# Nanobody binder to a hemerythrin-like domain protein: what each mutation does at the interface

The target is a hemerythrin-like domain-containing protein from a Rhodospirillaceae bacterium. Hemerythrin-like domains are helical bundles, typically with a metal site inside. The binder is a nanobody (VHH), whose three loops, CDR1, CDR2 and CDR3, do most of the reaching towards the target.

Target sequence: MASKIGFVEWQDSFELGYQPLDDSRRFLVESLNDLSRALGDGDYSEGGRLSLRFINAARRHFAREEDILEVIEFPGREDHKAHHGKLITIAKNLEKLCQDHPDPEDVNRGFLELMNMLLDDVIQGDQDFRDYLPRD

Starting nanobody sequence: QVQLQESGGGLVQPGGSLRLSCAASGSTSRISTMGWYRQAPGKQRELVAAIKRFGLADYADSVKGRFTISRDNAKNTVYLQMNSLKPEDTAVYYCTAQEYYRSGEYWGQGTQVTVSS

The predicted pose of the binder on its target:
């Protein structure tokens, strides 16, 4: 039913091969898909609730990732932290857009912005530190 | 390492249409946003339109409703369809590409668009 643009199937190529991070990265993608479904159904009350859930999960995941990146001394750590901050800001804006007379066009754009930010991180950006992670 | 090649500029009458193309080559896997800026003589370069990897487009107010940006990720190519052209659209149009995390930024050489009767 929902648009193909709003749904992401997890692929093996997204995996870093480091279970502590991959489990939460997968959870974030699944949360994005749940949000997409609610917004595609026009259920903006549920969309707001799911946006907050995404924010909380993303904060936990990013805190863990950033601690790991510091320990492994990844040179691009500050760029990742900056991207994570922008992503949280975008998610908070989406939550706000779902409140008080939501405009479907604005909500759709906010969701697409969040989707692009998360997927830039998951598909490409996180791969930059894959080789710094512990093997096995 | 990323090279941008524009095409499609030219001379057109007011009310006419043009389609610009920009193909990216080289190390393109890190490109997240592609777009177009323009610069008229004596003016600062300004954003015309940009499109993210997964389809979100932004437009300058002055072109909204008249211009459409689109992207073919398989060809690493961005397009700008320009309809209802006005003399004030006359400028050099530059293709741009930005890597994720804003880690790199690339510019084409520019293509002239002239709208004149």
């Amino acid at each position: 039913m929902a648009s193909k643009i709003g749904f992401v199937e997890w692929q093996d190529s997204f995996e870093l091969g480091y279970q502590p991070l991959d489990d939460s990265r997968r959870f974030l993608v699944e949360s994005l898909n749940d949000l997409s479904r609610a917004l595609g159904d026009g259920d903006y009350s549920e969309g707001g609730r799911l946006s907050l859930r995404f924010i909380n999960a993303a904060r936990r995941h990013f805190a863990r990732e950033e601690d790991i990146l510091e320990v492994i001394e990844f040179p691009g750590r500050e760029d990742h932290k900056a991207h994570h901050g922008k992503l949280i800001t975008i998610a908070k804006n989406l939550e706000k857009l779902c409140q008080d007379h939501p405009d479907p066009e604005d909500v759709n754009r906010g969701f697409l912005e969040l989707m692009n930010m998360l997927l830039d991180d998951v598909i490409q950006g996180d791969q930059d530190f894959r080789d710094y992670l512990p093997r096995d | 390492q990323v090279q941008l090649q524009e095409s499609g500029g030219g001379l057109v009458q007011p009310g006419g249409s043009l389609r610009l193309s920009c193909a990216a080559s080289g190390s393109t896997s890190r490109i997240s946003t592609m777009g177009w800026y323009r610069q008229a003589p004596g003016k600062q370069r300004e954003l015309v339109a940009a499109i993210k990897r997964f389809g979100l487009a932004d437009y300058a107010d002055s072109v909204k409703g008249r211009f459409t940006i689109s992207r073919d990720n398989a060809k690493n190519t961005v397009y700008l369809q320009m309809n209802s052209l006005k003399p004030e659209d006359t400028a050099v149009y530059y293709c741009t590409a930005q890597e994720y995390y804003r880690s790199g930024e690339y510019w084409g050489q520019g293509t002239q668009v002239t709208v004149s009767s």

Residues are numbered sequentially along each chain, so the nanobody numbers do not follow an antibody scheme. The effect of each sequence change, like every structure described here, is inferred from a structure prediction model's own judgement of the interface, not measured in a laboratory.

## The site and the starting interface

The site is a helical surface on the target. Leu112, Met115 and Leu119 give it a greasy strip, with Asn116 among them. Arg109 and Glu113 lie towards one end, and Asp120, Asp121, Gln124, Gly125 and Asp128 towards the other, which is therefore rich in negative charge.

In the starting model, CDR2 of the nanobody covers the greasy strip. Phe54 sits against target Met115, Asn116 and Leu119, and its backbone hydrogen-bonds to Asn116. Leu56 rests on Arg109, Leu112 and Glu113, while Lys52 lies against Asn116. Three salt bridges surround this core: binder Arg53 with target Asp120, binder Asp58 with target Arg109, and binder Arg30 in CDR1 with target Asp128. The backbone of Ala57 also hydrogen-bonds to Arg109. From CDR3, Tyr100 and Tyr101 reach the acidic end and the nearby His80 and His83.

## 1. K52F/F54Y/L56F/Y101R

K52F/F54Y/L56F/Y101R is predicted to make the nanobody bind the target far worse, so the starting design remains the best design so far. Three mutations fall in CDR2 and one in CDR3. Before the change, Lys52, Phe54 and Leu56 line the helical surface, and Tyr101 hydrogen-bonds to target His80 and Asp121. With all four in place, the model no longer settles on a trustworthy interface. One plausible reason is bulk, since Phe56 is larger than the leucine it replaces, but the step cannot say which mutation does the harm.

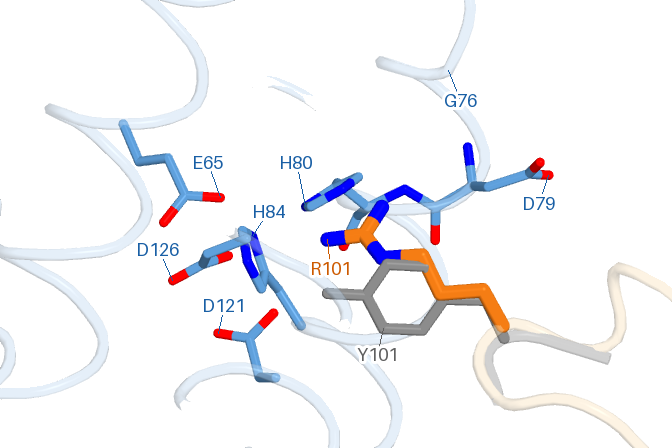
Y101R laid onto the earlier design's pose, with the old side chain in gray, the new one in orange and target residues including His80, His84 and Asp121 in blue. Each close-up shows one of several predicted models, with close polar atoms joined by dashes; only those that persist from model to model count as bonds in the text.

## 2. L56F/Y101R

Against the target, L56F/Y101R is likely far worse than the best design so far, which stays in place. This step keeps Lys52 and Phe54 and changes only two residues. Leu56 of CDR2 starts out against target Arg109, Leu112 and Glu113, and Tyr101 of CDR3 touches His80, His83, Asp121 and Gly125. The variant gives no dependable set of contacts to compare. This pair is enough for a predicted collapse, but whether the larger ring at 56, the charge at 101 or both are to blame stays open.

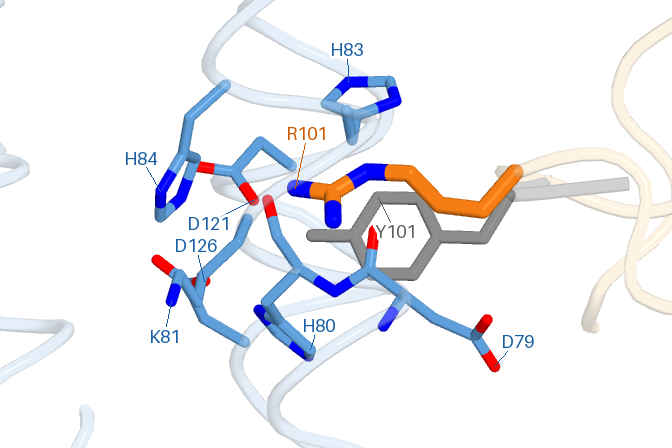
Y101R laid onto the earlier design's pose, near target His80, His83 and Asp121.

## 3. K52P/F54V/A57T/D58L

Carrying K52P/F54V/A57T/D58L, the nanobody is predicted to be severely impaired in binding relative to the best design so far, which is kept. All four mutations are in CDR2. Phe54 fills the space beside target Met115, Asn116 and Leu119, and Asp58 forms a salt bridge with Arg109. Valine is smaller than phenylalanine, and leucine has no charge to offer an arginine. The likely inference is that the loop gives up both greasy contact and a charge pair, though the model shows no reliable interface in which to check this.

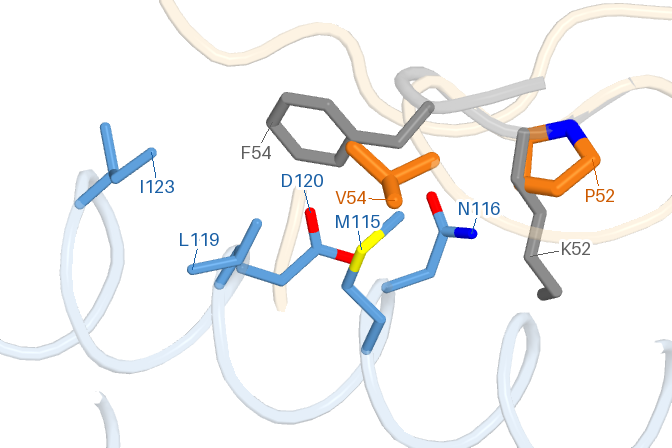
F54V and K52P laid onto the earlier design's pose, beside target Met115, Asn116 and Leu119.

## 4. K52P/F54L/A57T/D58T

K52P/F54L/A57T/D58T is predicted to make the nanobody bind the target far worse, and the best design so far does not change. The same four CDR2 positions are involved, now with leucine at 54 and threonine at 58. Leucine is greasy but lacks the aromatic ring of Phe54, and threonine, though polar, cannot replace the negative charge that Asp58 holds out to target Arg109. That lost charge is a reasonable suspect. Pro52 and Thr57 are present as well, however, and the interface is again too uncertain to read.

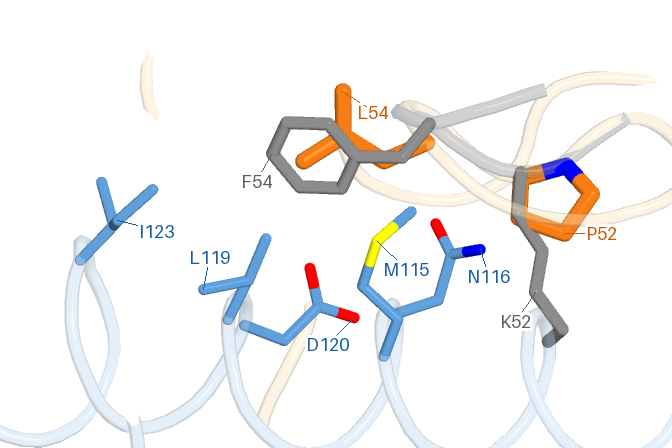
F54L and K52P laid onto the earlier design's pose, beside target Met115, Asn116 and Leu119.

## 5. K52F/F54Y/A57T/Y101R

Against the target, K52F/F54Y/A57T/Y101R is likely far worse than the best design so far, which carries on unchanged. Here Leu56 keeps its place, so a mutation at 56 is not needed for a predicted failure. What changes is Lys52 beside target Asn116, Phe54 on the greasy strip, Ala57 with its backbone hydrogen bond to Arg109, and Tyr101 near His80 and Asp121. The model offers no believable placement of the new side chains, and the old contacts alone do not single out a culprit.

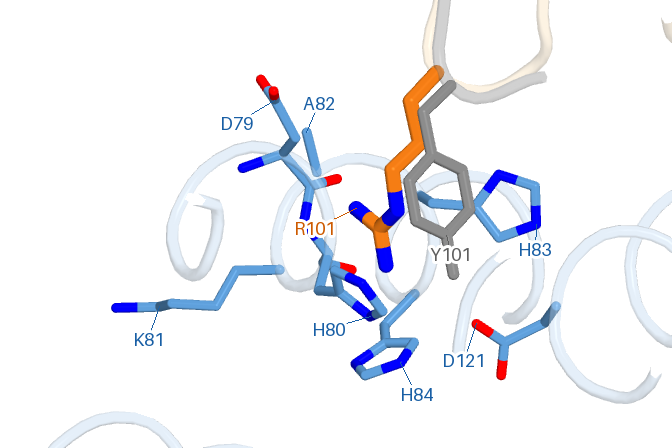
Y101R laid onto the earlier design's pose, near target His80, His83 and Asp121.

## 6. S32K/Q98E/Y100R

Carrying S32K/Q98E/Y100R, the nanobody is predicted to be improved in binding relative to the best design so far, and it becomes the new best. Ser32 of CDR1 makes only a marginal approach to target Asp120. Lys32 lies against Asp120 and Asp121 and forms a salt bridge with Asp121. In CDR3, Tyr100 gives up its hydrogen bonds to Asp128 and the backbone of Gln124, while Arg100 forms a salt bridge with Asp120 and still touches Gln124. Residue 98 has no lasting target contact before or after. Positive charge facing an acidic patch probably helps, but the three mutations are not separated.

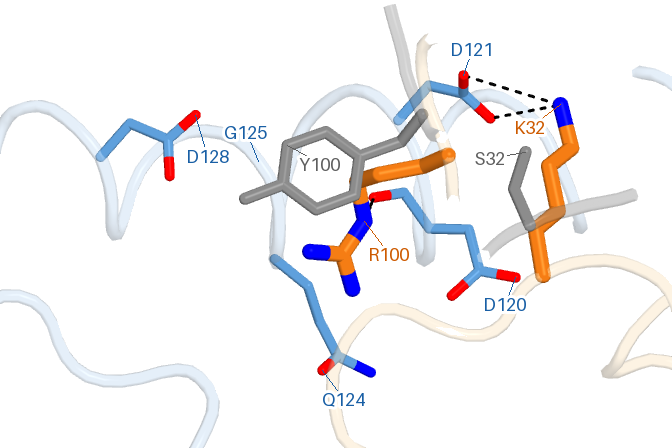
Y100R and S32K near target Asp120, Asp121, Gln124 and Asp128.

## 7. F54Y/R100Y

F54Y/R100Y is predicted to make the nanobody bind the target worse, so the design from step 6 remains the best design so far. Tyr54 keeps Phe54's place against target Met115, Asn116 and Leu119, along with the backbone hydrogen bond to Asn116, but loses touch with Asp120. Tyr100 rests on Asp120, Gln124 and Gly125 without the salt bridge that Arg100 made to Asp120. Tyr101 gains a hydrogen bond to His80, while Lys32 and Tyr101 both lose packing against Asp121. The missing charge at 100 is a likely cause, though both mutations arrive together.

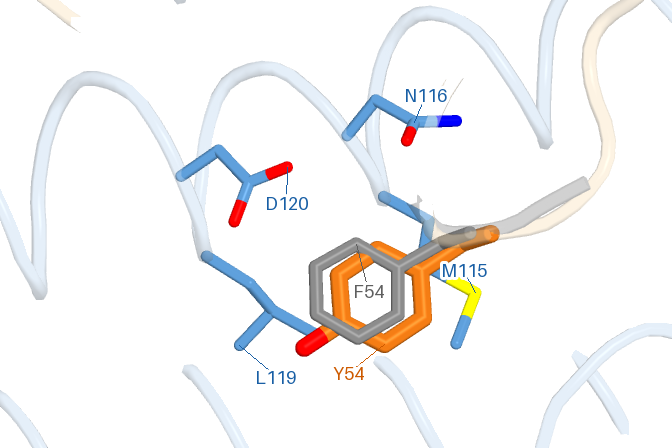
F54Y beside target Met115, Asn116, Leu119 and Asp120.

## 8. G55I/L56Q

Against the target, G55I/L56Q is likely far worse than the best design so far, which holds. Gly55 has little more than a glancing contact with target Leu112 and Asn116, whereas Leu56 is well seated against Arg109, Leu112 and Glu113. Isoleucine puts a branched side chain where there was none, and glutamine puts a polar one where a greasy one sat. Either could upset the fit against the helix, and with no firm model of the variant the two cannot be told apart.

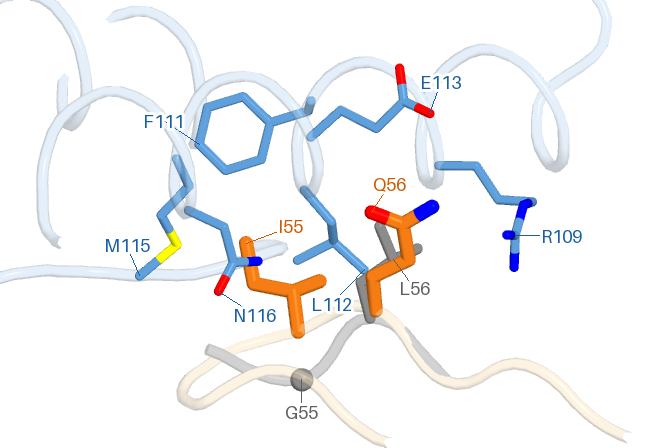
L56Q and G55I laid onto the earlier design's pose, near target Arg109, Leu112, Glu113 and Asn116.

## 9. S29G/F54Y

Carrying S29G/F54Y, the nanobody is predicted to be improved in binding relative to the best design so far, and it takes over as the new best. Position 29 in CDR1 has no stable target contact with either residue. Tyr54 stays on Met115, Asn116 and Leu119 and keeps the backbone hydrogen bond to Asn116, again without touching Asp120. Arg100 even loses its salt bridge with Asp120. The contacts listed therefore do not explain the gain. The step does show that tyrosine at 54 is compatible with a better prediction.

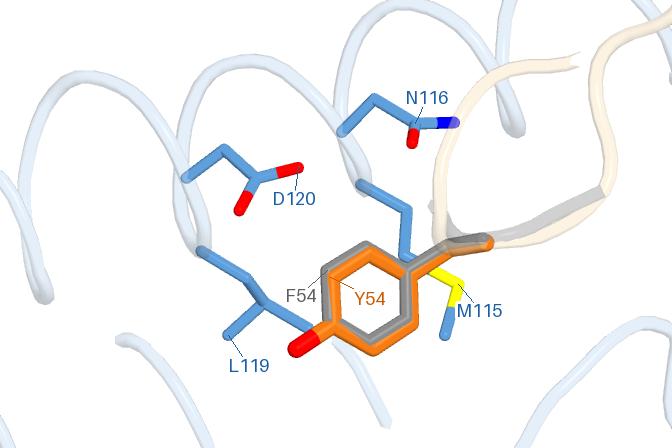
F54Y beside target Met115, Asn116, Leu119 and Asp120.

## 10. R30I/T33K/A57T/Y101G

R30I/T33K/A57T/Y101G is predicted to make the nanobody bind the target better, and this version becomes the new best. Arg30 loses its salt bridge with target Asp128, and Ile30 settles against Gln124 instead. Arg100 now forms a salt bridge with Asp128, so that charge pair passes from CDR1 to CDR3. Gly101 drops all of Tyr101's contacts with His83, Asp121 and Gly125, and Lys32 no longer packs on Asp121. Lys33 has no stable target contact, and Thr57 keeps the backbone hydrogen bond to Arg109. The new salt bridge may offset some of the losses, but no single mutation can claim the gain.

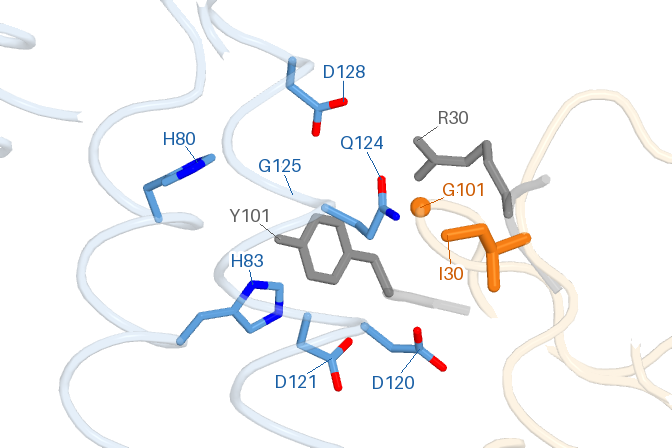
Y101G and R30I near target His83, Asp121, Gln124 and Asp128.

## 11. I30R/K32S/R100Y

Against the target, I30R/K32S/R100Y is likely far worse than the best design so far, which stays. All three positions return to their starting residues. Arg30 finds no lasting contact, Ser32 only grazes target Asp120, and Tyr100 keeps just Gly125. The salt bridges from Lys32 to Asp121 and from Arg100 to Asp128 are both gone. Losing two positive charges that face aspartates is the probable reason, and the arginine restored at 30 does not make up for them in the model.

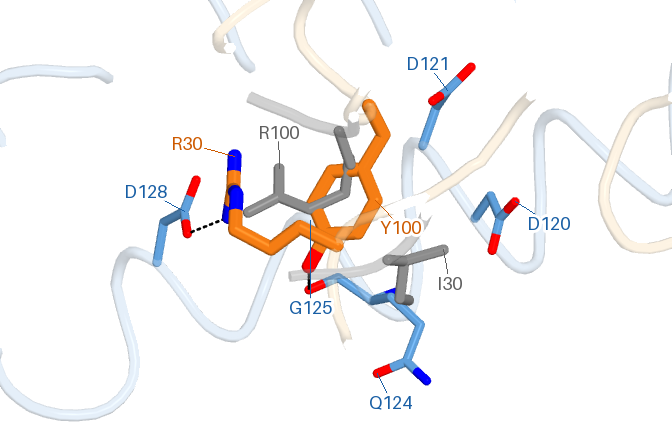
R100Y and I30R near target Asp120, Asp121, Gln124 and Asp128.

## 12. Y54G/R100Q

Carrying Y54G/R100Q, the nanobody is predicted to be severely impaired in binding relative to the best design so far, which is retained. Tyr54 covers target Met115, Asn116 and Leu119, and glycine has no side chain with which to do so. Arg100 pairs with Asp128, and glutamine is polar but uncharged. Both losses plausibly weaken the interface, and the model finds no arrangement it can stand behind. Their separate shares are unknown.

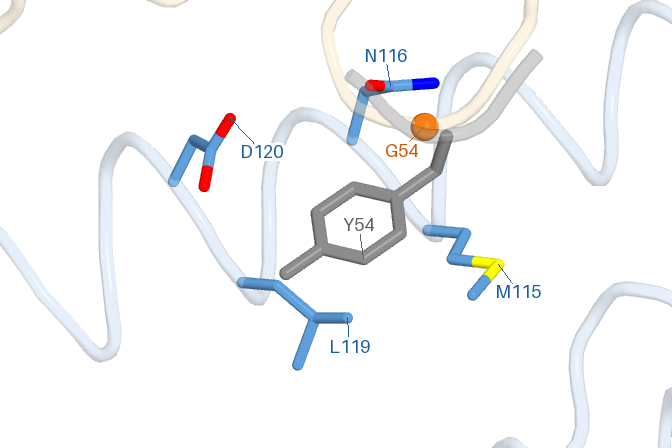
Y54G laid onto the earlier design's pose, beside target Met115, Asn116 and Leu119.

## 13. I30P/L56M/R100M

I30P/L56M/R100M is predicted to make the nanobody bind the target far worse, leaving the best design so far as it was. Ile30 touches target Gln124, Leu56 sits on Arg109, Leu112 and Glu113, and Arg100 bridges to Asp128. Methionine at 56 is still greasy, so polarity is not the issue there. Methionine at 100, however, cannot form the salt bridge, which is the clearest chemical loss. With no reliable interface predicted, Pro30 and Met56 cannot be cleared.

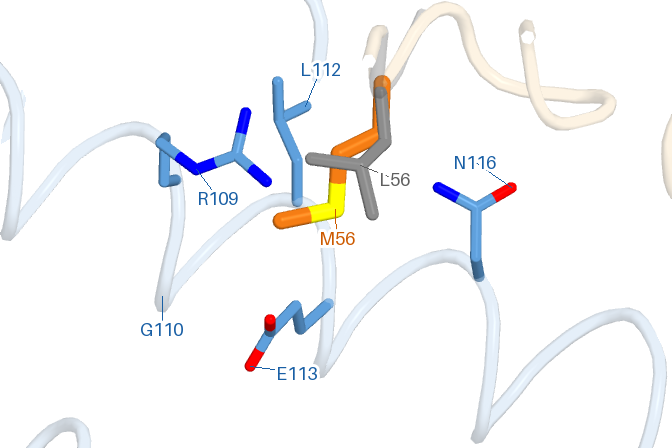
L56M laid onto the earlier design's pose, near target Arg109, Leu112, Glu113 and Asn116.

## 14. Y54I/L56F

Against the target, Y54I/L56F is likely far worse than the best design so far, which remains in use. Both mutations swap one greasy or aromatic residue for another at the centre of CDR2. Tyr54 loses its ring beside target Met115, Asn116 and Leu119, while position 56 gains one beside Arg109, Leu112 and Glu113. Greasiness alone is evidently not enough in the model, and shape probably matters too. The predicted interface is too poorly defined to show which swap costs more.

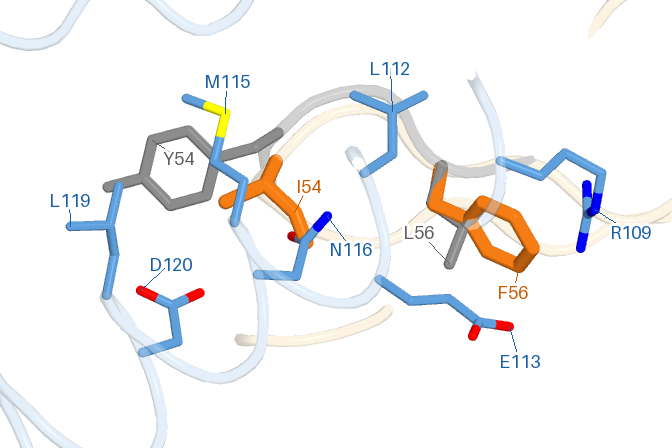
Y54I and L56F laid onto the earlier design's pose, near target Arg109, Leu112, Met115 and Asn116.

## 15. K52Y/Y54I/D58W

Carrying K52Y/Y54I/D58W, the nanobody is predicted to be severely impaired in binding relative to the best design so far, which is left unchanged. Lys52 lies against target Asn116, Tyr54 covers the greasy strip, and Asp58 holds a salt bridge with Arg109. Tryptophan is large and uncharged, so that charge pair cannot survive, a likely contributor. Tyr52 and Ile54 change the neighbouring surface at the same time, and no trustworthy pose emerges.

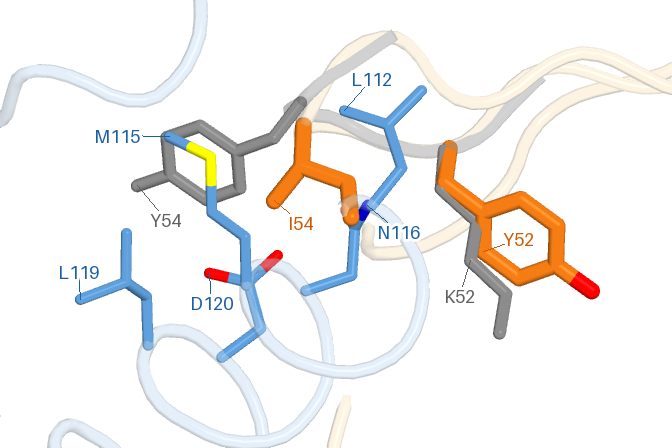
Y54I and K52Y laid onto the earlier design's pose, beside target Leu112, Met115, Asn116 and Leu119.

## The final design

The best design overall is the one from step 10. It differs from the start by S29G, R30I, S32K, T33K, F54Y, A57T, Q98E, Y100R and Y101G, and its predicted binding is far better than the start's. The model is confident in its interface.

Final nanobody sequence: QVQLQESGGGLVQPGGSLRLSCAASGSTGIIKKMGWYRQAPGKQRELVAAIKRYGLTDYADSVKGRFTISRDNAKNTVYLQMNSLKPEDTAVYYCTAEERGRSGEYWGQGTQVTVSS

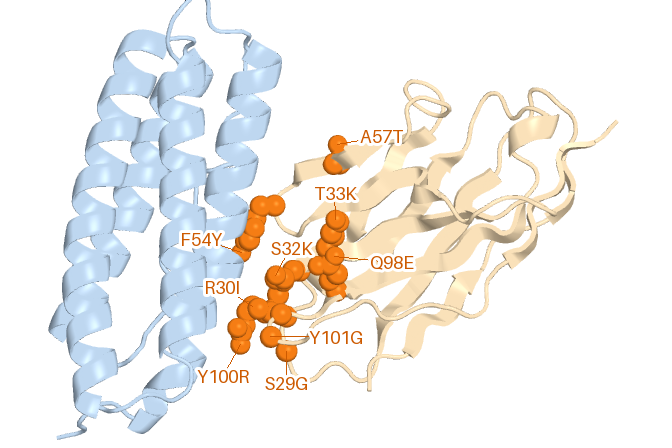
The whole final complex, with the target in pale blue, the binder in pale orange and the side chains that differ from the start as orange spheres.

## What this target wants from a binder

The predictions favor a CDR2 that covers the greasy strip. Position 54 wants an aromatic side chain against target Met115, Asn116 and Leu119: phenylalanine and tyrosine both appear in best designs, while valine, leucine, isoleucine and glycine appear only in failures. Leu56 is best left alone, since phenylalanine, glutamine and methionine all coincide with predicted collapse. The same caution covers Lys52 and Asp58, the latter paired with Arg109. None of these replacements was tried by itself, so the lessons are strong hints, not proof.

Towards the acidic end, the predictions favor positive charge: Lys32 facing Asp121, Arg100 facing Asp120 or Asp128, and Arg53, never varied, facing Asp120. Each step that removes Arg100 is predicted to do worse, always alongside another mutation. Position 30 can hold isoleucine, and threonine is tolerated at 57. Tyr101's contacts look dispensable, since glycine there sits in the best design, whereas arginine there occurs only in failures. The things to avoid are uncharged residues where a salt bridge is in place at 58 or 100, and changes of size or shape at 54 and 56.